# Tuning a minibinder against Armadillo repeat-containing protein 7

Target, from a flowering plant: MKGTRRELLQTCQISHMTLITTPLCASQLNILELFLDCITEPNERLVEFGVGGICNSCVDPANASVITQCGGIPLVVQCLSSPVKNTVNYALGALYYLCNPSTKNEILKPDVHRIIRDYSAAGAVNSSFSNLANAFLDKHVNS

Starting binder: MEDIKEKIKELRILIDQYKQLLEGAKELLKEIPNSKVVQKLLEVAEEHIKEFEKELKEYEKEIE

Backbone model:
Amino acid sequence: MKGTRRELLQTCQISHMTLITTPLCASQLNILELFLDCITEPNERLVEFGVGGICNSCVDPANASVITQCGGIPLVVQCLSSPVKNTVNYALGALYYLCNPSTKNEILKPDVHRIIRDYSAAGAVNSSFSNLANAFLDKHVNS
Amino acid sequence: MEDIKEKIKELRILIDQYKQLLEGAKELLKEIPNSKVVQKLLEVAEEHIKEFEKELKEYEKEIE
């Protein structure tokens, strides 16, 4: 019974934007690249906006593949260390969808695995971090 | 026919998503008026909305 966790992931994904990639996505490549460019900016509002866009886009596997090919995984991983709660939430949500058998080793280096386990244990401090980190671990590590 | 109706539904969702992106980018630009990334986001979002609205009109004609 994982309905509550999935509902929290969907709520996090719905926060402001969802992109649908079926036959309408021919132009979406440049918007995904612009979200990634936002993540590289020094302004934390831009970083949050960019990783939020990435998180919402990753729900679709075709977008997740493009984000991976554009080098998005290291940028999203960087966001796990952000002091901004929304940025961390978006990064955890994005990694849930970006992680698959072909990207798992790139994502789950020892330091990143430790960061995600620390968020999983931090439920008393931030239940959103704990819920998102547990969803990641349940799907990609403990399954 | 169901394919056309589904494409219309998807297009309307996509247009709404890009309009939300456009509004978010406009708010960011008020805070960071010299951001080239945000200016480009605005440009691209507006261009996509025009393209999607044109496609939507074409599909809507096919079911009239």

The site is mostly helical. Target Ile31, Leu34, Phe35, Leu46 and Phe49 form a hydrophobic patch, with Asp37, Glu41 and Arg45 along its rim. Leu19, Ile20, Thr21, Leu24, Ser27 and Gln28 extend the surface to one side. The 64-residue binder lays two helices across it, and each step swaps binder residues in the best design so far.

All structures and outcomes here are computed, and none has been checked by experiment.

## Step 1: Q20P, E31D, L41R

Together, Q20P, E31D and L41R are predicted to diminish binding sharply. Binder Leu41 packs on target Leu34, Phe35 and Phe49. Arginine gives up both rings and forms salt bridges with target Glu33 and Asp37, apparently a poor trade. The shorter Asp31 loses the salt bridge to target Arg45, and the pose shifts. Proline may also disrupt the first helix, so the blame cannot be divided.

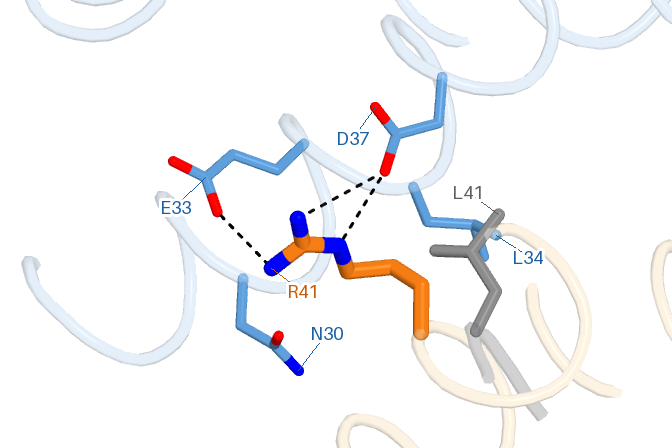
L41R near target Glu33, Leu34 and Asp37, with the old side chain gray, the new one orange and target residues blue. Each close-up shows one of several predicted models, with close polar atoms joined by dashes; the discussion ignores those that don't recur across predictions.

## Step 2: I13E, L21H, K40R

With I13E, L21H and K40R, the design scores far below the start. Binder Glu13 loses isoleucine's contact with target Ile20. His21 still reaches target Ile31 and Phe35, but not Met17 or Phe49, and the binder moves. Arg40 keeps lysine's contact with target Leu34, so the two polar replacements for hydrophobic residues are the likelier culprits.

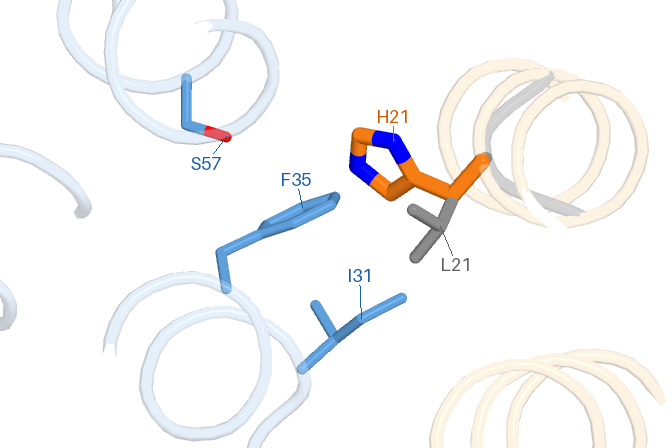
L21H with target Ile31, Phe35 and Ser57.

## Step 3: V37L, H48A, E58V

The V37L, H48A, E58V variant is expected to be a stronger binder. Its Leu37 covers target Asp37, Cys38 and Glu41, as valine does. Ala48 gives up histidine's hydrogen bond to the backbone of target Ser27, and position 58 makes no steady contact either way. Leucine and alanine both favor helices, which might help, but the contacts don't explain the gain. All three swaps carry forward.

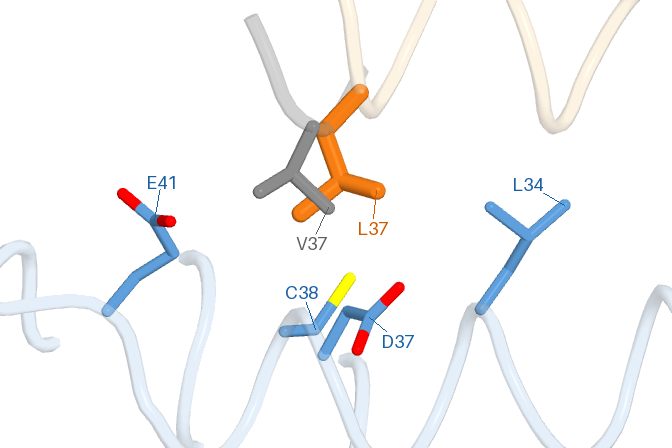
V37L beside target Asp37, Cys38 and Glu41.

## Step 4: L14T, Y18W, F52N

L14T, Y18W and F52N leave predicted binding about the same. The larger ring at binder position 18 keeps target Ile31 and adds Ser27 and Gln28, while Asn52 loses phenylalanine's packing on target Leu24. These changes may cancel, and Leu14 has little contact to lose. The step 3 design stays.

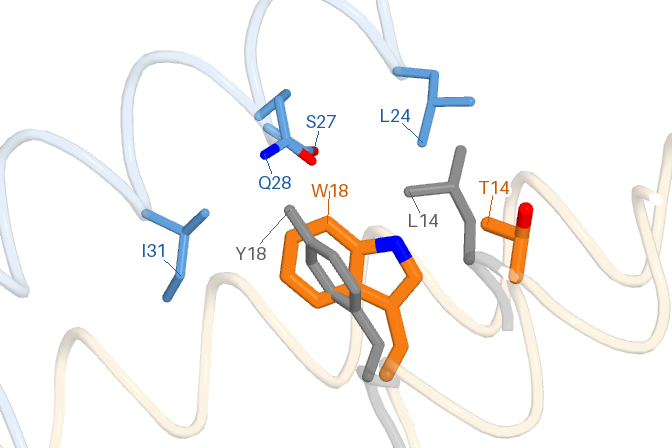
Y18W and L14T with target Leu24, Ser27, Gln28 and Ile31.

## Step 5: K7R, K40A, F52V

The K7R, K40A, F52V set scores level with the best design so far and is dropped. Binder Arg7 lets go of target Leu19 and Val52 leaves target Leu24, while the pose shifts. Even alanine at 40 still reaches target Leu34, suggesting that lysine's length and charge are dispensable.

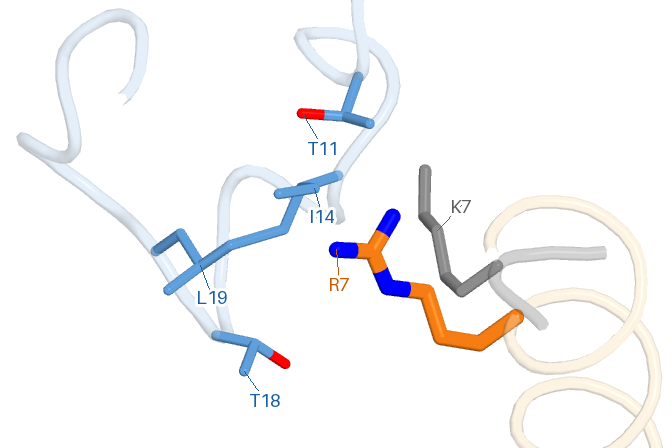
K7R near target Ile14, Thr18 and Leu19.

## Step 6: L28K, E31D, V38R

Combining L28K, E31D and V38R is computed to be roughly neutral, so nothing carries forward. Binder Lys28 retains leucine's packing on target Phe49 and makes a backbone hydrogen bond with Arg45. Asp31 again loses the salt bridge, and Arg38 finds no steady partner. In the shifted pose, binder Leu29 packs on target Arg45 and Leu46, perhaps compensating. E31D therefore seems unlikely to explain step 1 alone.

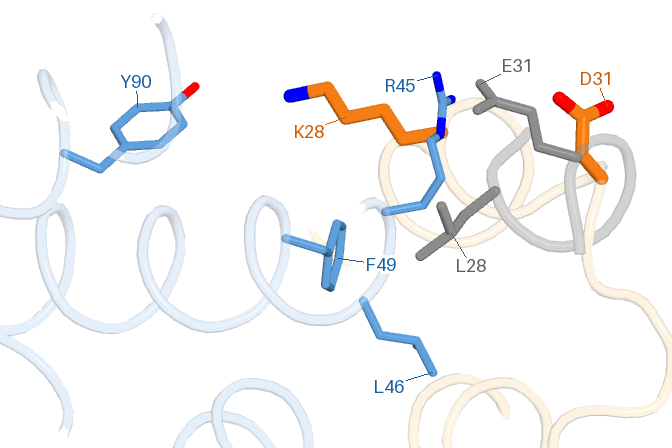
L28K and E31D with target Arg45, Leu46 and Phe49.

## Step 7: Y18K, E55Y, Y59N

Y18K, E55Y and Y59N make little difference to predicted binding and are set aside. Binder Lys18 keeps tyrosine's contact with target Ile31, presumably through its carbon chain, and hydrogen-bonds to Gln28. Position 55 trades target Ile20 for Leu19, Thr21 and Leu24, while Asn59 loses only a glancing contact.

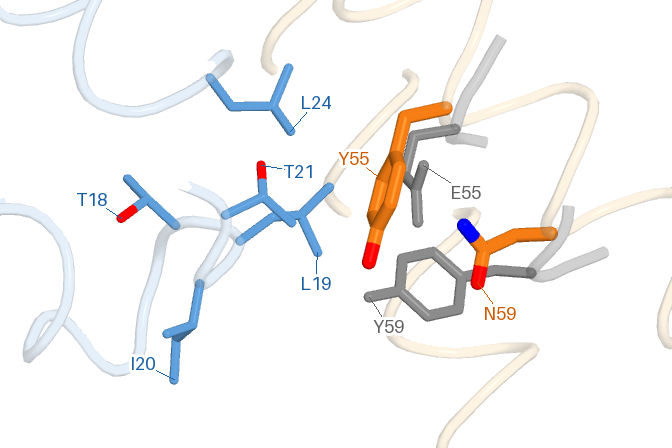
E55Y and Y59N by target Leu19, Ile20, Thr21 and Leu24.

## Step 8: L21E, A25M, L28V

The L21E, A25M, L28V variant is predicted to bind much worse. Binder Leu21 sits against target Ile31, Phe35 and Phe49, whereas glutamate only grazes Phe49, probably because a charge suits this greasy patch poorly. Met25 gains target Leu46 and Phe49, but Val28 trades Phe49 for Leu46. The pose shifts and the salt bridge to target Arg45 breaks.

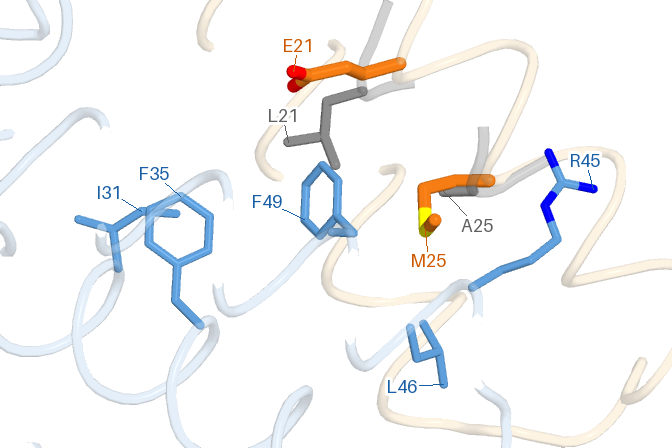
L21E and A25M with target Ile31, Phe35, Leu46 and Phe49.

## Step 9: Y18N, I32N, F52Q

Y18N, I32N and F52Q are computed to be highly unfavorable. Three hydrophobic contacts fade at once: binder position 18 with target Ile31, 32 with Leu46, and 52 with Leu24. Loop residue Asn32 gains a hydrogen bond to target Asn43, apparently too little in return. Since steps 4 and 5 tolerate losing the contact at 52, I suspect the other two.

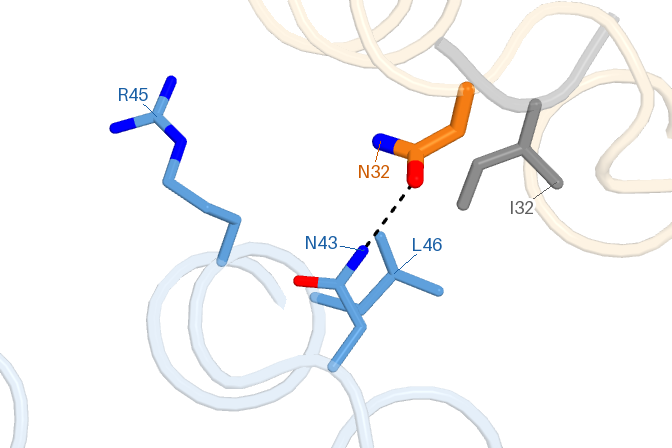
I32N beside target Asn43, Arg45 and Leu46.

## Step 10: V44A, E47K, F52A

V44A, E47K and F52A are predicted to boost binding. Binder Ala44 keeps target Ile31 but releases Leu34, Ala52 still packs on target Leu24, and Lys47 just brushes target Ser27. Elsewhere, binder Tyr18 gains packing on target Leu24 and a hydrogen bond to Gln28, and binder Glu51 packs on target Pro23. Smaller side chains may let the helices settle closer, though no swap is isolated. This becomes the best design so far.

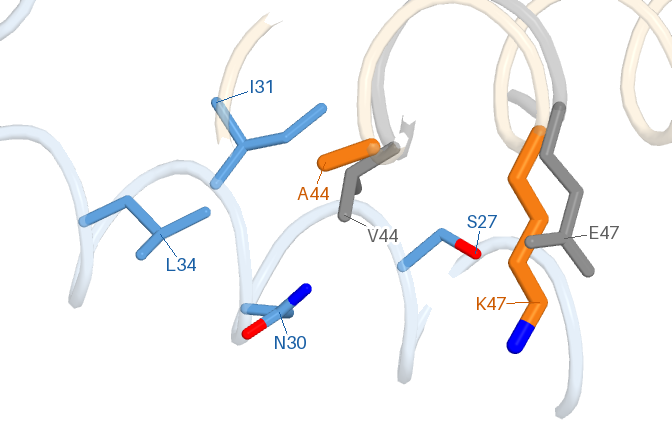
V44A and E47K with target Ser27, Asn30, Ile31 and Leu34.

## Step 11: A44R, E51S, Y59S

Adding A44R, E51S and Y59S gives what is expected to be a far weaker binder. Arg44 packs on target Asn30 instead of Ile31, perhaps being too large and polar for alanine's spot. The short serines lose Glu51's contacts with target Pro23 and Ser27, and Tyr59's hydrogen bond to the backbone of target Leu19. Any of these could contribute.

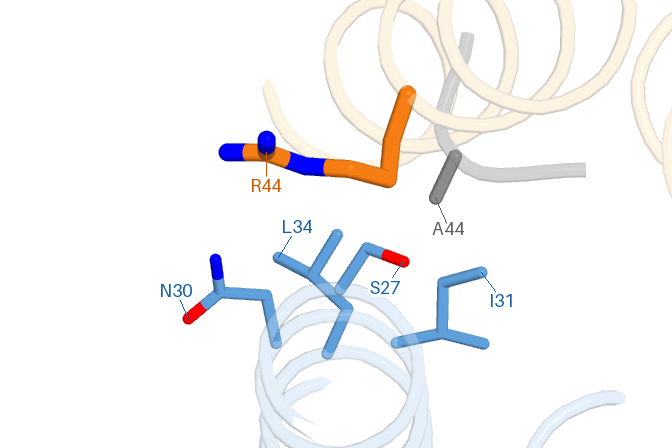
A44R near target Asn30, Ile31 and Leu34.

## Step 12: A25I, V38I, A48E

The A25I, V38I, A48E design scores below the best design so far. The binder's new isoleucines firm up light contacts with target Phe49 and Leu46, respectively. Glu48, however, brings a charge near target Ile31 without a steady partner, and binder Glu51 loses target Pro23 and Ser27. That disturbance may outweigh the added packing.

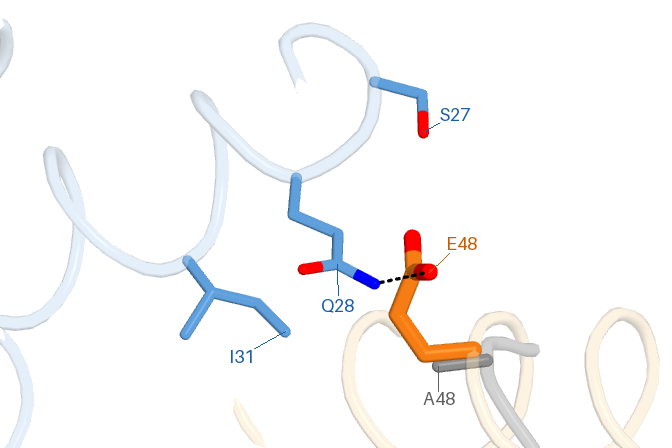
A48E with target Ser27, Gln28 and Ile31.

## Step 13: E10R, I32V, E55I

Predicted binding holds steady with E10R, I32V and E55I, which are not kept. Binder Val32 preserves the hydrophobic contact with target Leu46. Ile55 gives up glutamate's hydrogen bond to the backbone of target Thr21 but adds packing on Leu24. Position 10 loses only a faint contact.

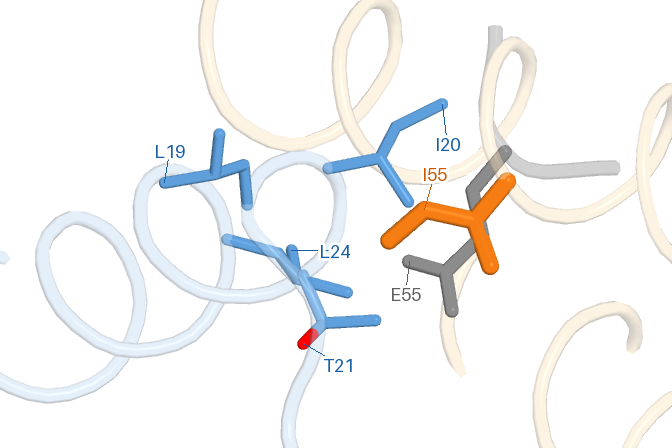
E55I among target Ile20, Thr21 and Leu24.

## Step 14: E10Q, A52V, E55N

E10Q, A52V and E55N score on a par with the step 10 design, which stays. Binder Val52 packs on target Leu24 as alanine does, and Gln10 makes no steady contact. The shorter Asn55 largely withdraws from target Ile20 and Thr21, so those contacts look optional.

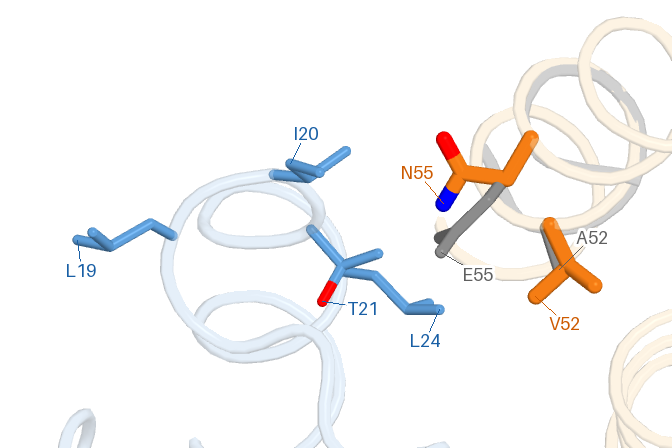
E55N and A52V with target Ile20, Thr21 and Leu24.

## Step 15: K7V, E10N, K40W

The effect of K7V, E10N and K40W is computed to be negligible, and they are dropped. Binder positions 7 and 10 both lose touch with target Leu19. Despite its bulk, Trp40 packs only on target Leu34, just like lysine, arginine and alanine.

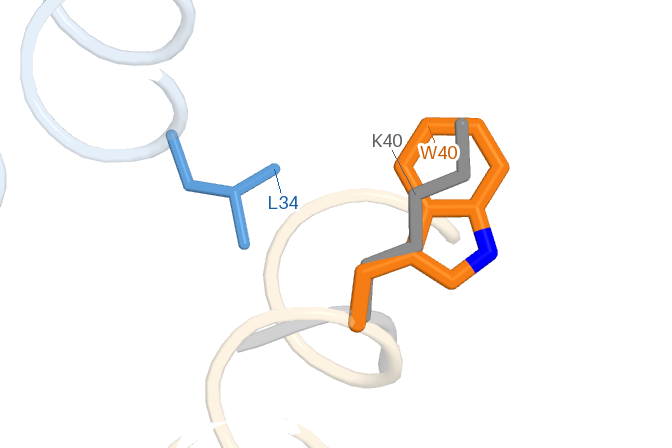
K40W against target Leu34.

## Step 16: L21M, K40M, A48M

L21M, K40M and A48M are predicted to bind about as well as the best design so far, without replacing it. Binder Met21 keeps target Ile31 and Phe35 but loses Phe49. His21 has the same partners in step 2, hinting that hydrophobic character matters. Met40 retains target Leu34, and Met48 packs on target Leu24, Ser27, Gln28 and Ile31, though binder residues 18 and 52 lose Leu24.

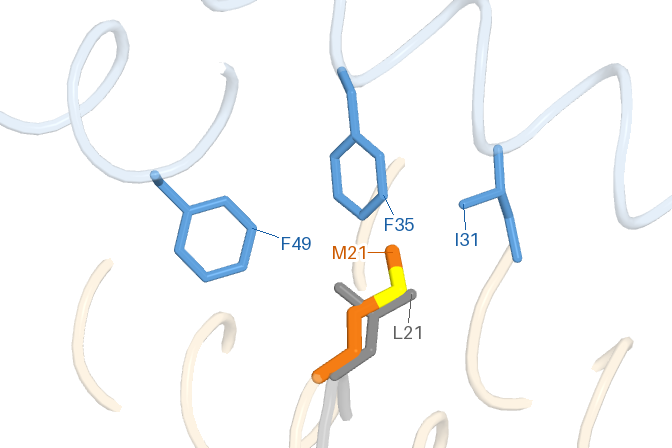
L21M with target Ile31, Phe35 and Phe49.

## What this target wants

The best design overall comes from step 10 and carries V37L, V44A, E47K, H48A, F52A and E58V. It is predicted to bind far better than the start, with a confidently modelled interface.

Final binder: MEDIKEKIKELRILIDQYKQLLEGAKELLKEIPNSKLVQKLLEAAEKAIKEAEKELKVYEKEIE

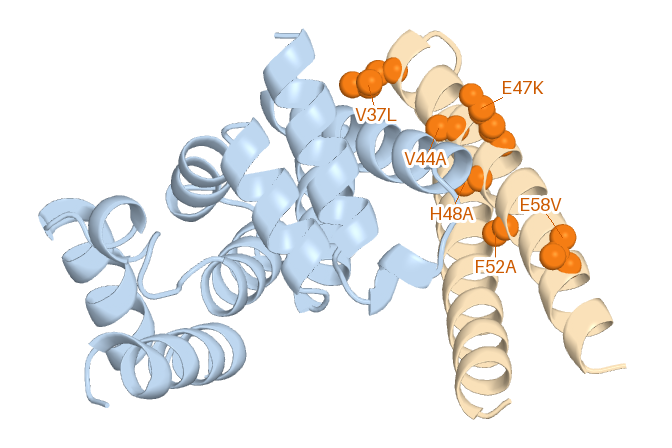
The final complex, with the target pale blue, the binder pale orange and changed side chains as orange spheres.

Because the swaps come in groups, single-position preferences are inferences. The predictions favor a hydrophobic center: binder Leu21 and Leu41 on the target's Ile31, Leu34, Phe35 and Phe49 patch, isoleucine or valine at 32 on target Leu46, and Leu37 by target Cys38. Binder positions 18 and 28 appear to suit side chains with enough carbon to reach target Ile31 and Phe49, respectively, and even lysine serves.

Along the second helix, the predictions favor alanine at 44, 48 and 52, with Glu51 reaching target Pro23 and Ser27. Binder positions 7, 10, 40 and 55 look permissive. The things to avoid are polar or charged residues at 21 and 41, long charged ones at 44 and 48, and trading hydrophobic packing for polar contacts on the rim.